The target was a bacterial magnesium transporter MgtE intracellular domain-containing protein: MKKYFYSHIIEIDSIILELNKLDLSESEKTHLITLIDSSIHHVVLDAILSELSPEDKKIFLEHLSSDEHDKIWQLLNGKIENIENKIKKAAEALKEELRKDIKDTKENE

The starting binder was a nanobody (VHH), numbered sequentially along its chain: EVQLVESGGGLVQPGGSLTLSCAASGFTLSDYAAAWYRQAPGKKRELVAGILFSGSIEYMDSVKGRFTISRDNAKNSVYLQMNSLRAEDTAVYYCAAISYTDGRLRGYWGQGTLVTVSS

Predicted starting complex, target first:
């Protein structure tokens, strides 16, 4: 089972490969990945919740807590126009900013 | 013992070609993401090309259309075909195998192979 309902449309693999070049311990790199994953998750959830009515937010959160990924997509596709693209765009803006920051980072300052 | 060994570096003229090889031993390379990195003197290490965990392939912008990454599972190896080489491609090239499981990043690195592009 995939960790998040959106895992099939948002990948962080390229960010992981960029992080691997840094002169940091494996535990430090893992901590950064955890922070990045959490940041992307918040951006995605914020984008979704800003588009839902109070009633639909409750339904969404119920499906989210029970890991009902198919029901999440049924709700979102029924309620939000172009939801997959909106999720991708929200995550891609953050991903691109992070990739740039990693590429520009001086090692162990 | 887990090991990655690069080969194929050398001196080549601008516009020339080289094939870098990276042979893995002690583990199955196809279970990992595989990548080539490079570092020129006085420069930061940069990601050149990668085969992602999904199997998708990514290249840095300056090498797109000139470099090709590939993997041969039967030989437990990853390759970097470098064409239309430029002086700016001069660097030590490193092969890496990366896993990200149970929230932990783990990386294995080769020793590096020098590529020099010069007249």
């Amino acid at each position: 089972m995939k960790k998040y309902f959106y895992s099939h449309i948002i990948e962080i693999d390229s960010i992981i490969l960029e992080l691997n070049k840094l002169d940091l311990s494996e535990s430090e790199k893992t901590h950064l990945i955890t922070l990045i994953d959490s940041s992307i998750h918040h951006v995605v959830l914020d984008a979704i919740l800003s588009e839902l009515s109070p009633e639909d937010k409750k339904i969404f959160l119920e499906h989210l807590s029970s890991d009902e990924h198919d029901k999440i997509w049924q709700l979102l596709n029924g309620k939000i126009e172009n939801i997959e693209n909106k999720i991708k765009k929200a995550a891609e803006a953050l991903k691109e900013e992070l990739r740039k920051d990693i590429k520009d980072t001086k090692e162990n300052e | 013992e887990v090991q990655l060994v690069e080969s194929g570096g050398g001196l080549v003229q601008p516009g020339g070609s080289l094939t870098l090889s990276c042979a893995a031993s002690g583990f199955t390379l196809s279970d990992y993401a595989a990548a080539w990195y490079r570092q020129a003197p006085g420069k930061k290490r940069e990601l050149v090309a990668g085969i992602l965990f999904s199997g998708s392939i990514e290249y840095m912008d300056s090498v797109k259309g000139r470099f090709t990454i590939s993997r041969d599972n039967a030989k437990n190896s990853v390759y970097l075909q470098m064409n239309s080489l430029r002086a700016e491609d001069t660097a030590v090239y490193y092969c890496a195998a990366i896993s990200y499981t149970d929230g932990r990043l783990r990386g294995y690195w080769g020793q590096g192979t020098l590529v020099t592009v010069s007249s």

All structures and binding changes described here were predicted by computation, not measured.

The first variant, Y100N in the binder's CDR3, was predicted to compromise binding severely relative to the starting design, which served as the initial reference. The tyrosine had rested against I16 and I33 of the target, whereas with asparagine the binder could not be placed reliably. A short, polar amide is probably a poor substitute for a broad ring on these hydrophobic side chains. The mutation was not kept.

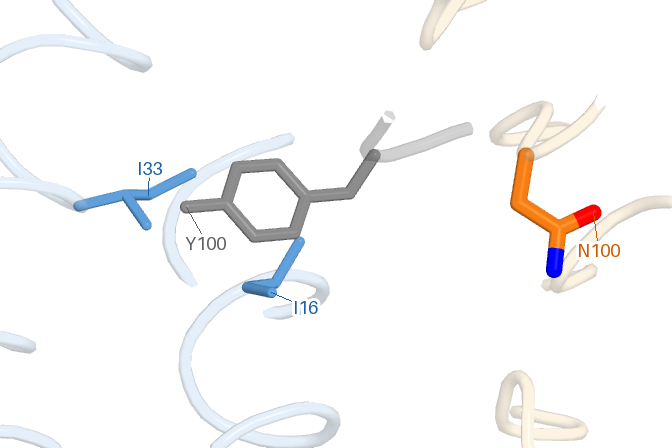
Y100N laid onto the earlier design's pose, with the old side chain in gray, the new one in orange and target residues I16 and I33 in blue. These views use one predicted model apiece and draw its polar contacts as dashes; the text goes by what most predictions agree on, which may be fewer bonds.

With Y100L/R106K, the binder was expected to hold the target far less tightly, and the reference stood. Leucine preserved hydrophobic character at position 100 but gave up the ring and hydroxyl, while lysine preserved the charge of a CDR3 arginine that had only grazed target E26. No dependable binding geometry emerged. Loss of the tyrosine seemed the likelier cause, although the two mutations were not tested apart.

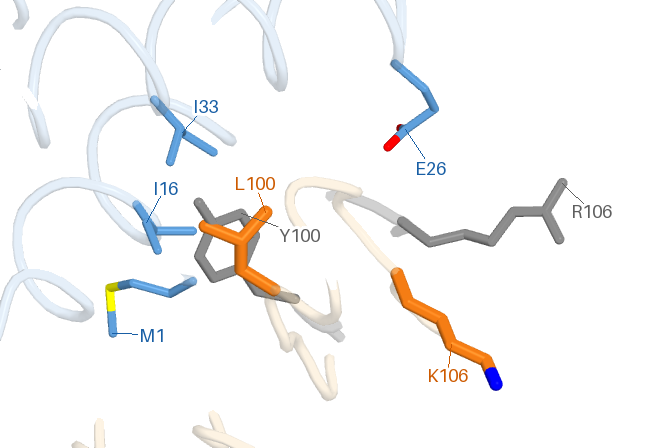
Y100L/R106K with target residues M1, I16, E26 and I33.

Against the reference, E58L/R106P was predicted to make a poorer binder, and it was set aside. In CDR2, E58 had lain near the like charge of target E11 but had also formed a salt bridge with target R99. Leucine could offer no such pairing, and proline may have restricted the CDR3 backbone. The variant's position on the target was uncertain, so neither explanation could be singled out.

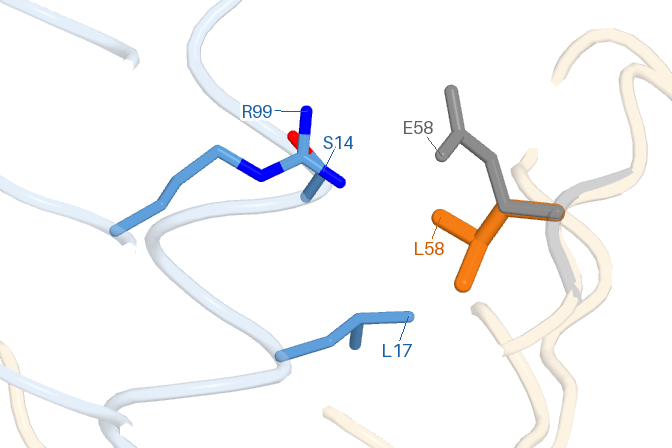
E58L laid onto the earlier design's pose, with target residues S14, L17 and R99.

In the Y100H variant, modelled recognition of the target was poorer. Histidine retained an aromatic ring, but a smaller and more polar one, presumably less suited to covering target I16 and I33. The complex again lacked a well-defined arrangement, and tyrosine stayed.

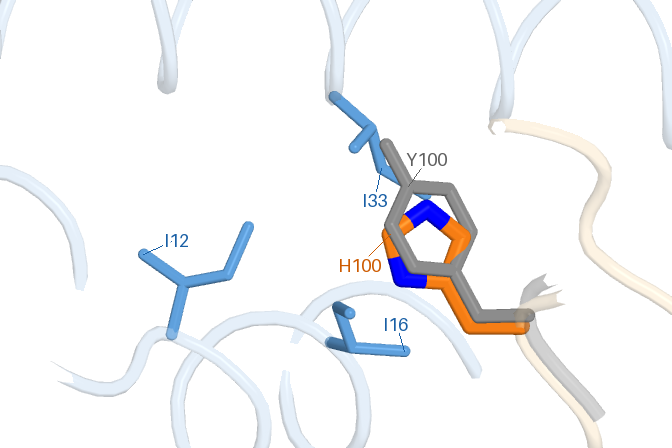
Y100H with target residues I12, I16 and I33.

The CDR3 mutation L105Y greatly boosted predicted binding, and this variant became the reference. Leucine had lain against target K29 and I33, with a backbone hydrogen bond to T30. Tyrosine packed against all of these, extended to target I16 and hydrogen-bonded to target N20. A ring tipped with a hydroxyl plausibly suited this site, where hydrophobic side chains bordered polar ones.

The rest of the interface also shifted. Framework Y37 gained packing against target N20, and framework K44 and R45 formed hydrogen bonds to the target backbone at K106 and N20, respectively. Binder L47, E58 and I98 lost their respective contacts with target E18, R99 and N20.

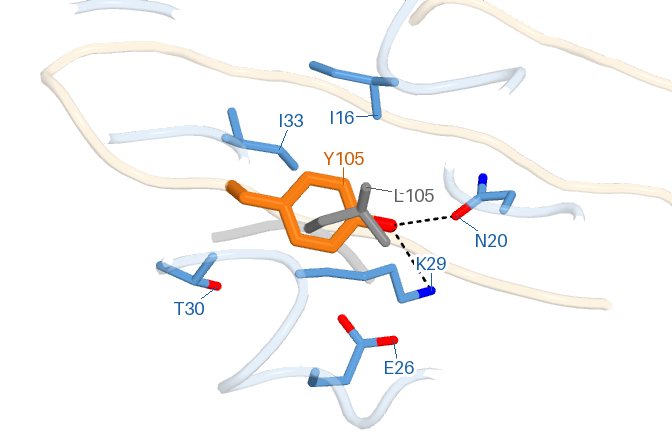
L105Y with target residues I16, N20, E26, K29, T30 and I33.

With Y105V, the binder was computed to bind less tightly than the new reference. Of the tyrosine's partners on the target, the short valine reached only I33, and binder K44 also lost its hold on target K106. Hydrophobicity without reach seemed insufficient here, and Y105 was retained.

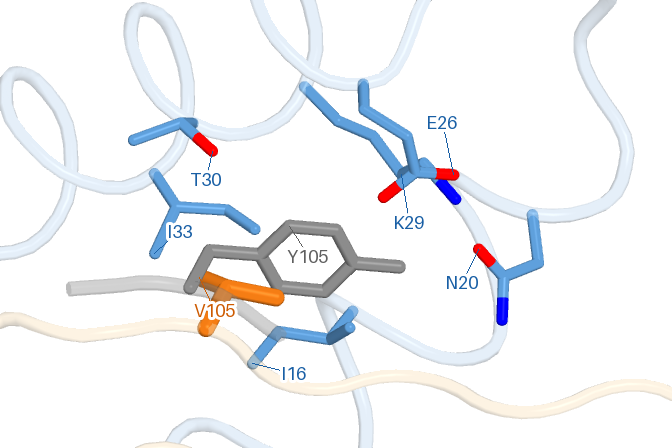
Y105V with target residues I16, N20, E26, K29, T30 and I33.

Compared with the reference, Y100N/Y105D was predicted to leave a far poorer binder, and it was dropped. In the reference, Y100 covered target I12, I16, I33 and D37, while Y105 shared I16 and I33. Replacing both rings with small polar or charged groups probably left this hydrophobic patch without a partner, and no reliable complex was obtained. Because Y100N alone had already been very damaging in the predictions, the share due to Y105D was unclear.

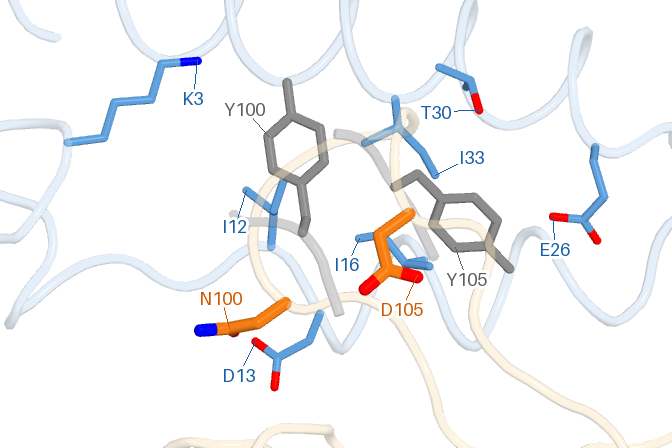
Y100N/Y105D laid onto the earlier design's pose, with target residues including I12, I16, T30 and I33.

In the F53N variant, predicted recognition was better, and this CDR2 mutation joined the reference. Phenylalanine had made a backbone hydrogen bond to target D13, whereas asparagine had no persistent contact with the target. Binder Y100 gained a backbone hydrogen bond to that same aspartate, while binder E58 came near the like charge of target E18. The loops may have settled more favorably around the aspartate, but the contacts at position 53 did not themselves explain the gain.

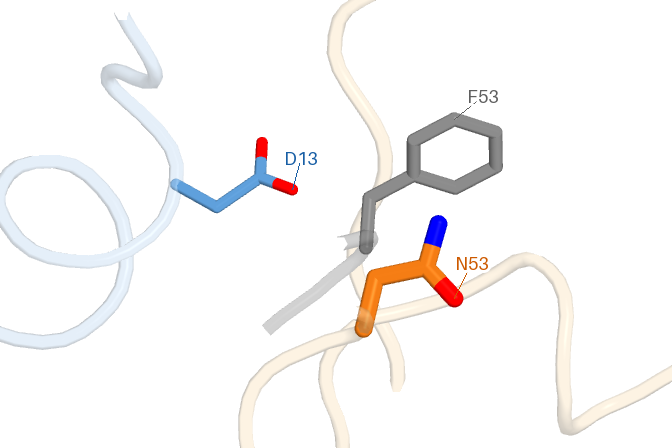
F53N with target residue D13.

In the calculations, R104I appeared neutral and was not adopted. Neither arginine nor isoleucine at this CDR3 position engaged the target consistently, which probably explained why so large a chemical change mattered so little right beside binder Y105.

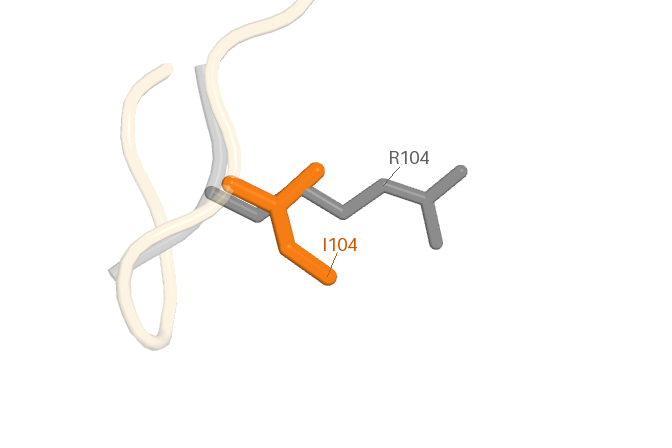
R104I, with no target residue near enough to be drawn.

With Y100F, the binder was expected to bind less tightly, so the reference was unchanged. Removing only the hydroxyl cost the hydrogen bond to target D37, along with packing against target I12 and D37 and the backbone hydrogen bond to target D13. The ring still lay on target I16 and I33. Farther away, binder K44 and R45 lost hydrogen bonds to target E109 and K106, respectively. The hydroxyl thus seemed both to supply a polar contact and to help seat the ring.

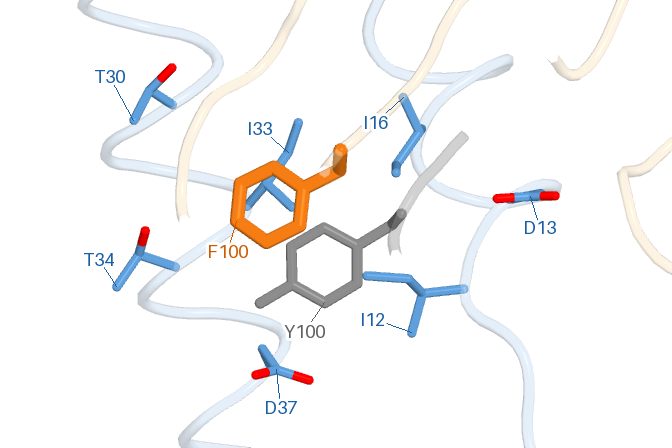
Y100F with target residues including I12, D13, I16, I33 and D37.

Against the reference, G50E/I98V was predicted to make a better binder, and both mutations were carried forward. In CDR2, glycine had scarcely reached target L17, whereas glutamate packed against it, despite bringing a negative charge near target E18. In CDR3, valine kept the isoleucine's contacts with target D13, I16 and L17.

Elsewhere, binder Y37 gained packing against target L17, and binder Y105 hydrogen-bonded to target K29. Binder E58 was no longer close to target E18, and binder K44 lost its packing against target E109. Fuller enclosure of target L17 was a plausible source of the gain, but neither mutation could be credited alone.

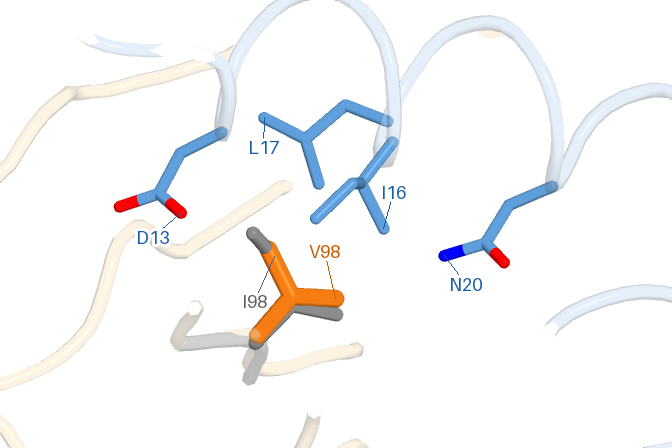
I98V with target residues D13, I16, L17 and N20.

In the A34S/N53R variant, modelled recognition was essentially unchanged, and the pair was not kept. Serine in CDR1, like the alanine before it, only brushed target L17. Arginine formed a salt bridge with target D13 where asparagine had had no lasting partner. The cost of desolvating the charges and ordering a flexible side chain may have offset that attraction.

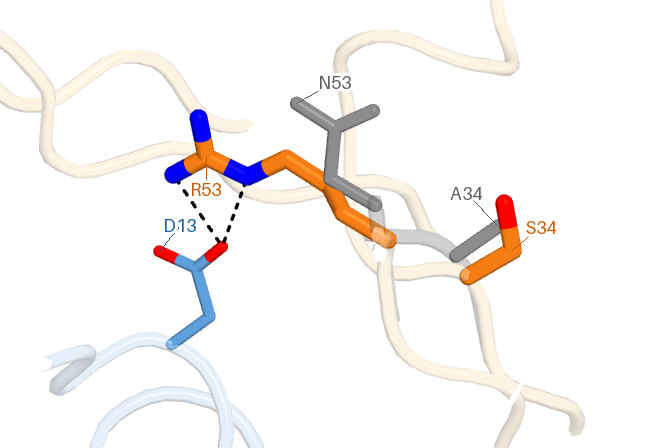
A34S/N53R with target residue D13.

The CDR3 mutation S99N had no clear effect on computed binding, and serine remained. Both small polar side chains made only glancing contact with target D13, so there was apparently little to gain or lose.

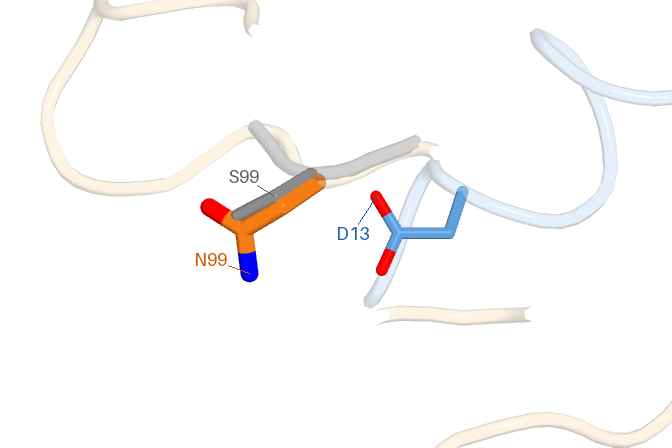
S99N with target residue D13.

With A33S/G107N, the binder was predicted to bind about as tightly as the reference, which stayed in place. Serine in CDR1 kept the alanine's packing against target D13 and added a hydrogen bond to it. Asparagine in CDR3 bonded to target N20, where glycine had made no stable contact. Binder Y105 exchanged its hydrogen bond to target K29 for one to E26 and regained packing against target T30. The added bonds may simply have replaced comparable ones to water.

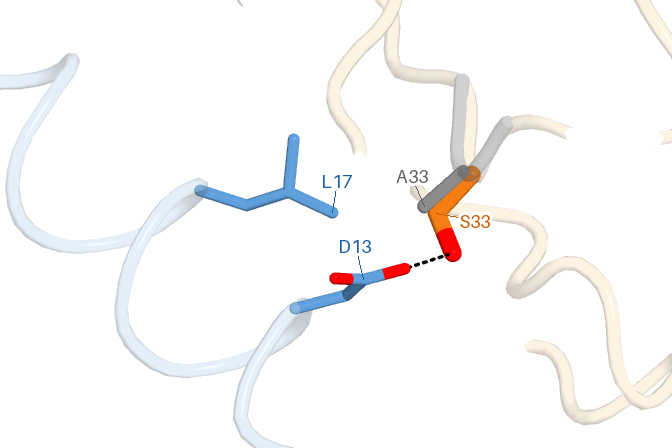
A33S with target residues D13 and L17.

Relative to the reference, S30G/R104I was expected to leave binding much the same, and it was not taken up. Neither position 30 in CDR1 nor position 104 in CDR3 held a contact with the target before or after mutation, consistent with the neutral prediction for R104I alone.

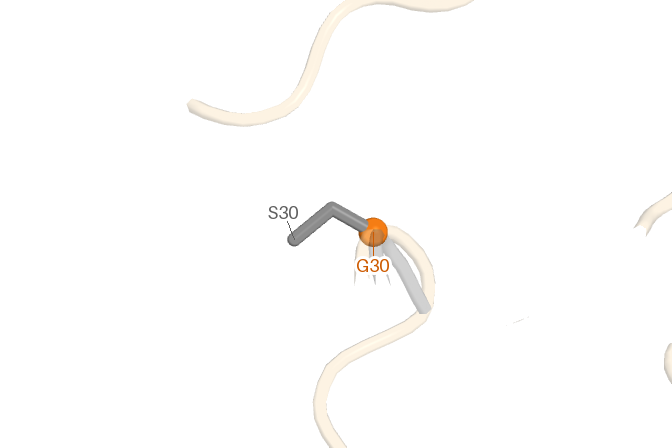
S30G, with no target residue near enough to be drawn.

In the Y105I variant, computed recognition was poorer, and tyrosine was kept. Isoleucine still met target I16 and I33 and also touched T30, but it lost both the packing and the hydrogen bond with target K29. Renewed contact between binder K44 and target E109 evidently did not compensate. Like leucine and valine, isoleucine seemed unable to serve both the hydrophobic and the polar parts of this site.

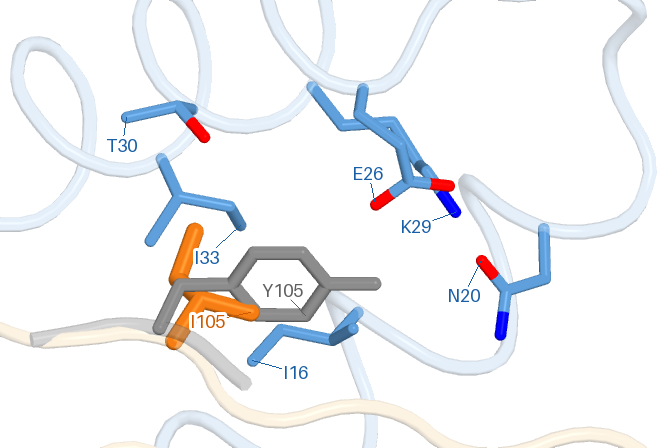
Y105I with target residues I16, N20, E26, K29, T30 and I33.

The mutation Y100I severely compromised predicted binding and was discarded. Isoleucine kept contact with target I12 and I16 but lost the packing against I33 and D37 and the hydrogen bonds to D13 and D37. Binder V98 also lost contact with target D13, and relief of the charge proximity between binder E50 and target E18 was apparently no remedy. A branched aliphatic side chain probably could not span the surface that tyrosine had covered.

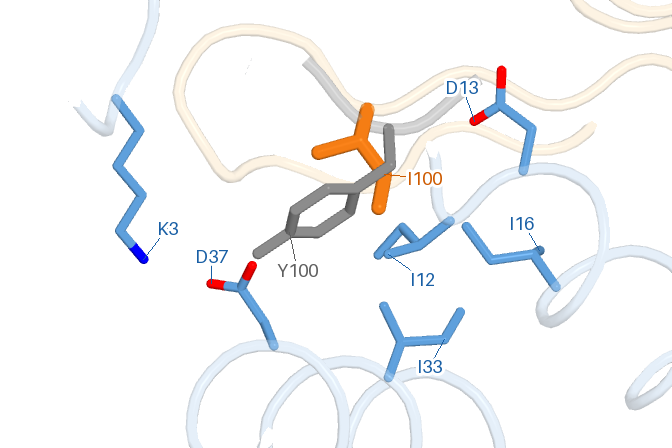
Y100I with target residues K3, I12, D13, I16, I33 and D37.

The best design overall carried G50E/F53N/I98V/L105Y, had a confidently modelled interface and was predicted to bind far better than the starting nanobody: EVQLVESGGGLVQPGGSLTLSCAASGFTLSDYAAAWYRQAPGKKRELVAEILNSGSIEYMDSVKGRFTISRDNAKNSVYLQMNSLRAEDTAVYYCAAVSYTDGRYRGYWGQGTLVTVSS

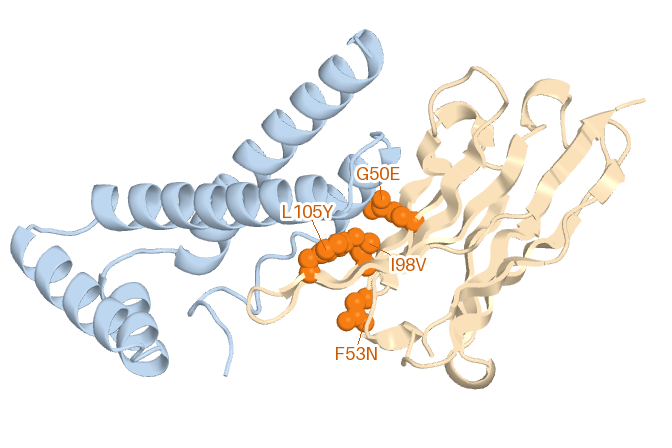
The whole final complex, with the target in pale blue, the binder in pale orange and the side chains that differ from the start as orange spheres.

Taken together, the predictions favored a binder that covered the target's helical patch around I16 and I33 with tyrosines at CDR3 positions 100 and 105. At position 100, both the ring and the hydroxyl directed at target D37 appeared to matter. At position 105, tyrosine outperformed every aliphatic residue tried, although its hydrogen-bond partner varied between models. Around target L17, the favored design placed E50 and V98, tested only as a pair, alongside A35, Y37 and L47. Its framework residues Y37, K44, R45 and W109 extended the interface across target N20, K21 and K106, and its A33 and L52 covered target E11, D13 and S14.

At binder position 53, the predictions preferred polar asparagine to phenylalanine even without a direct contact. They gave no clear reward to variants that added polar bonds from positions 33, 53 and 107 to target D13 or N20, or that changed the noncontacting positions 30 and 104. They disfavored E58L/R106P as a pair and, most consistently, the replacement of either interface tyrosine in CDR3 with a smaller side chain, whether polar or hydrophobic.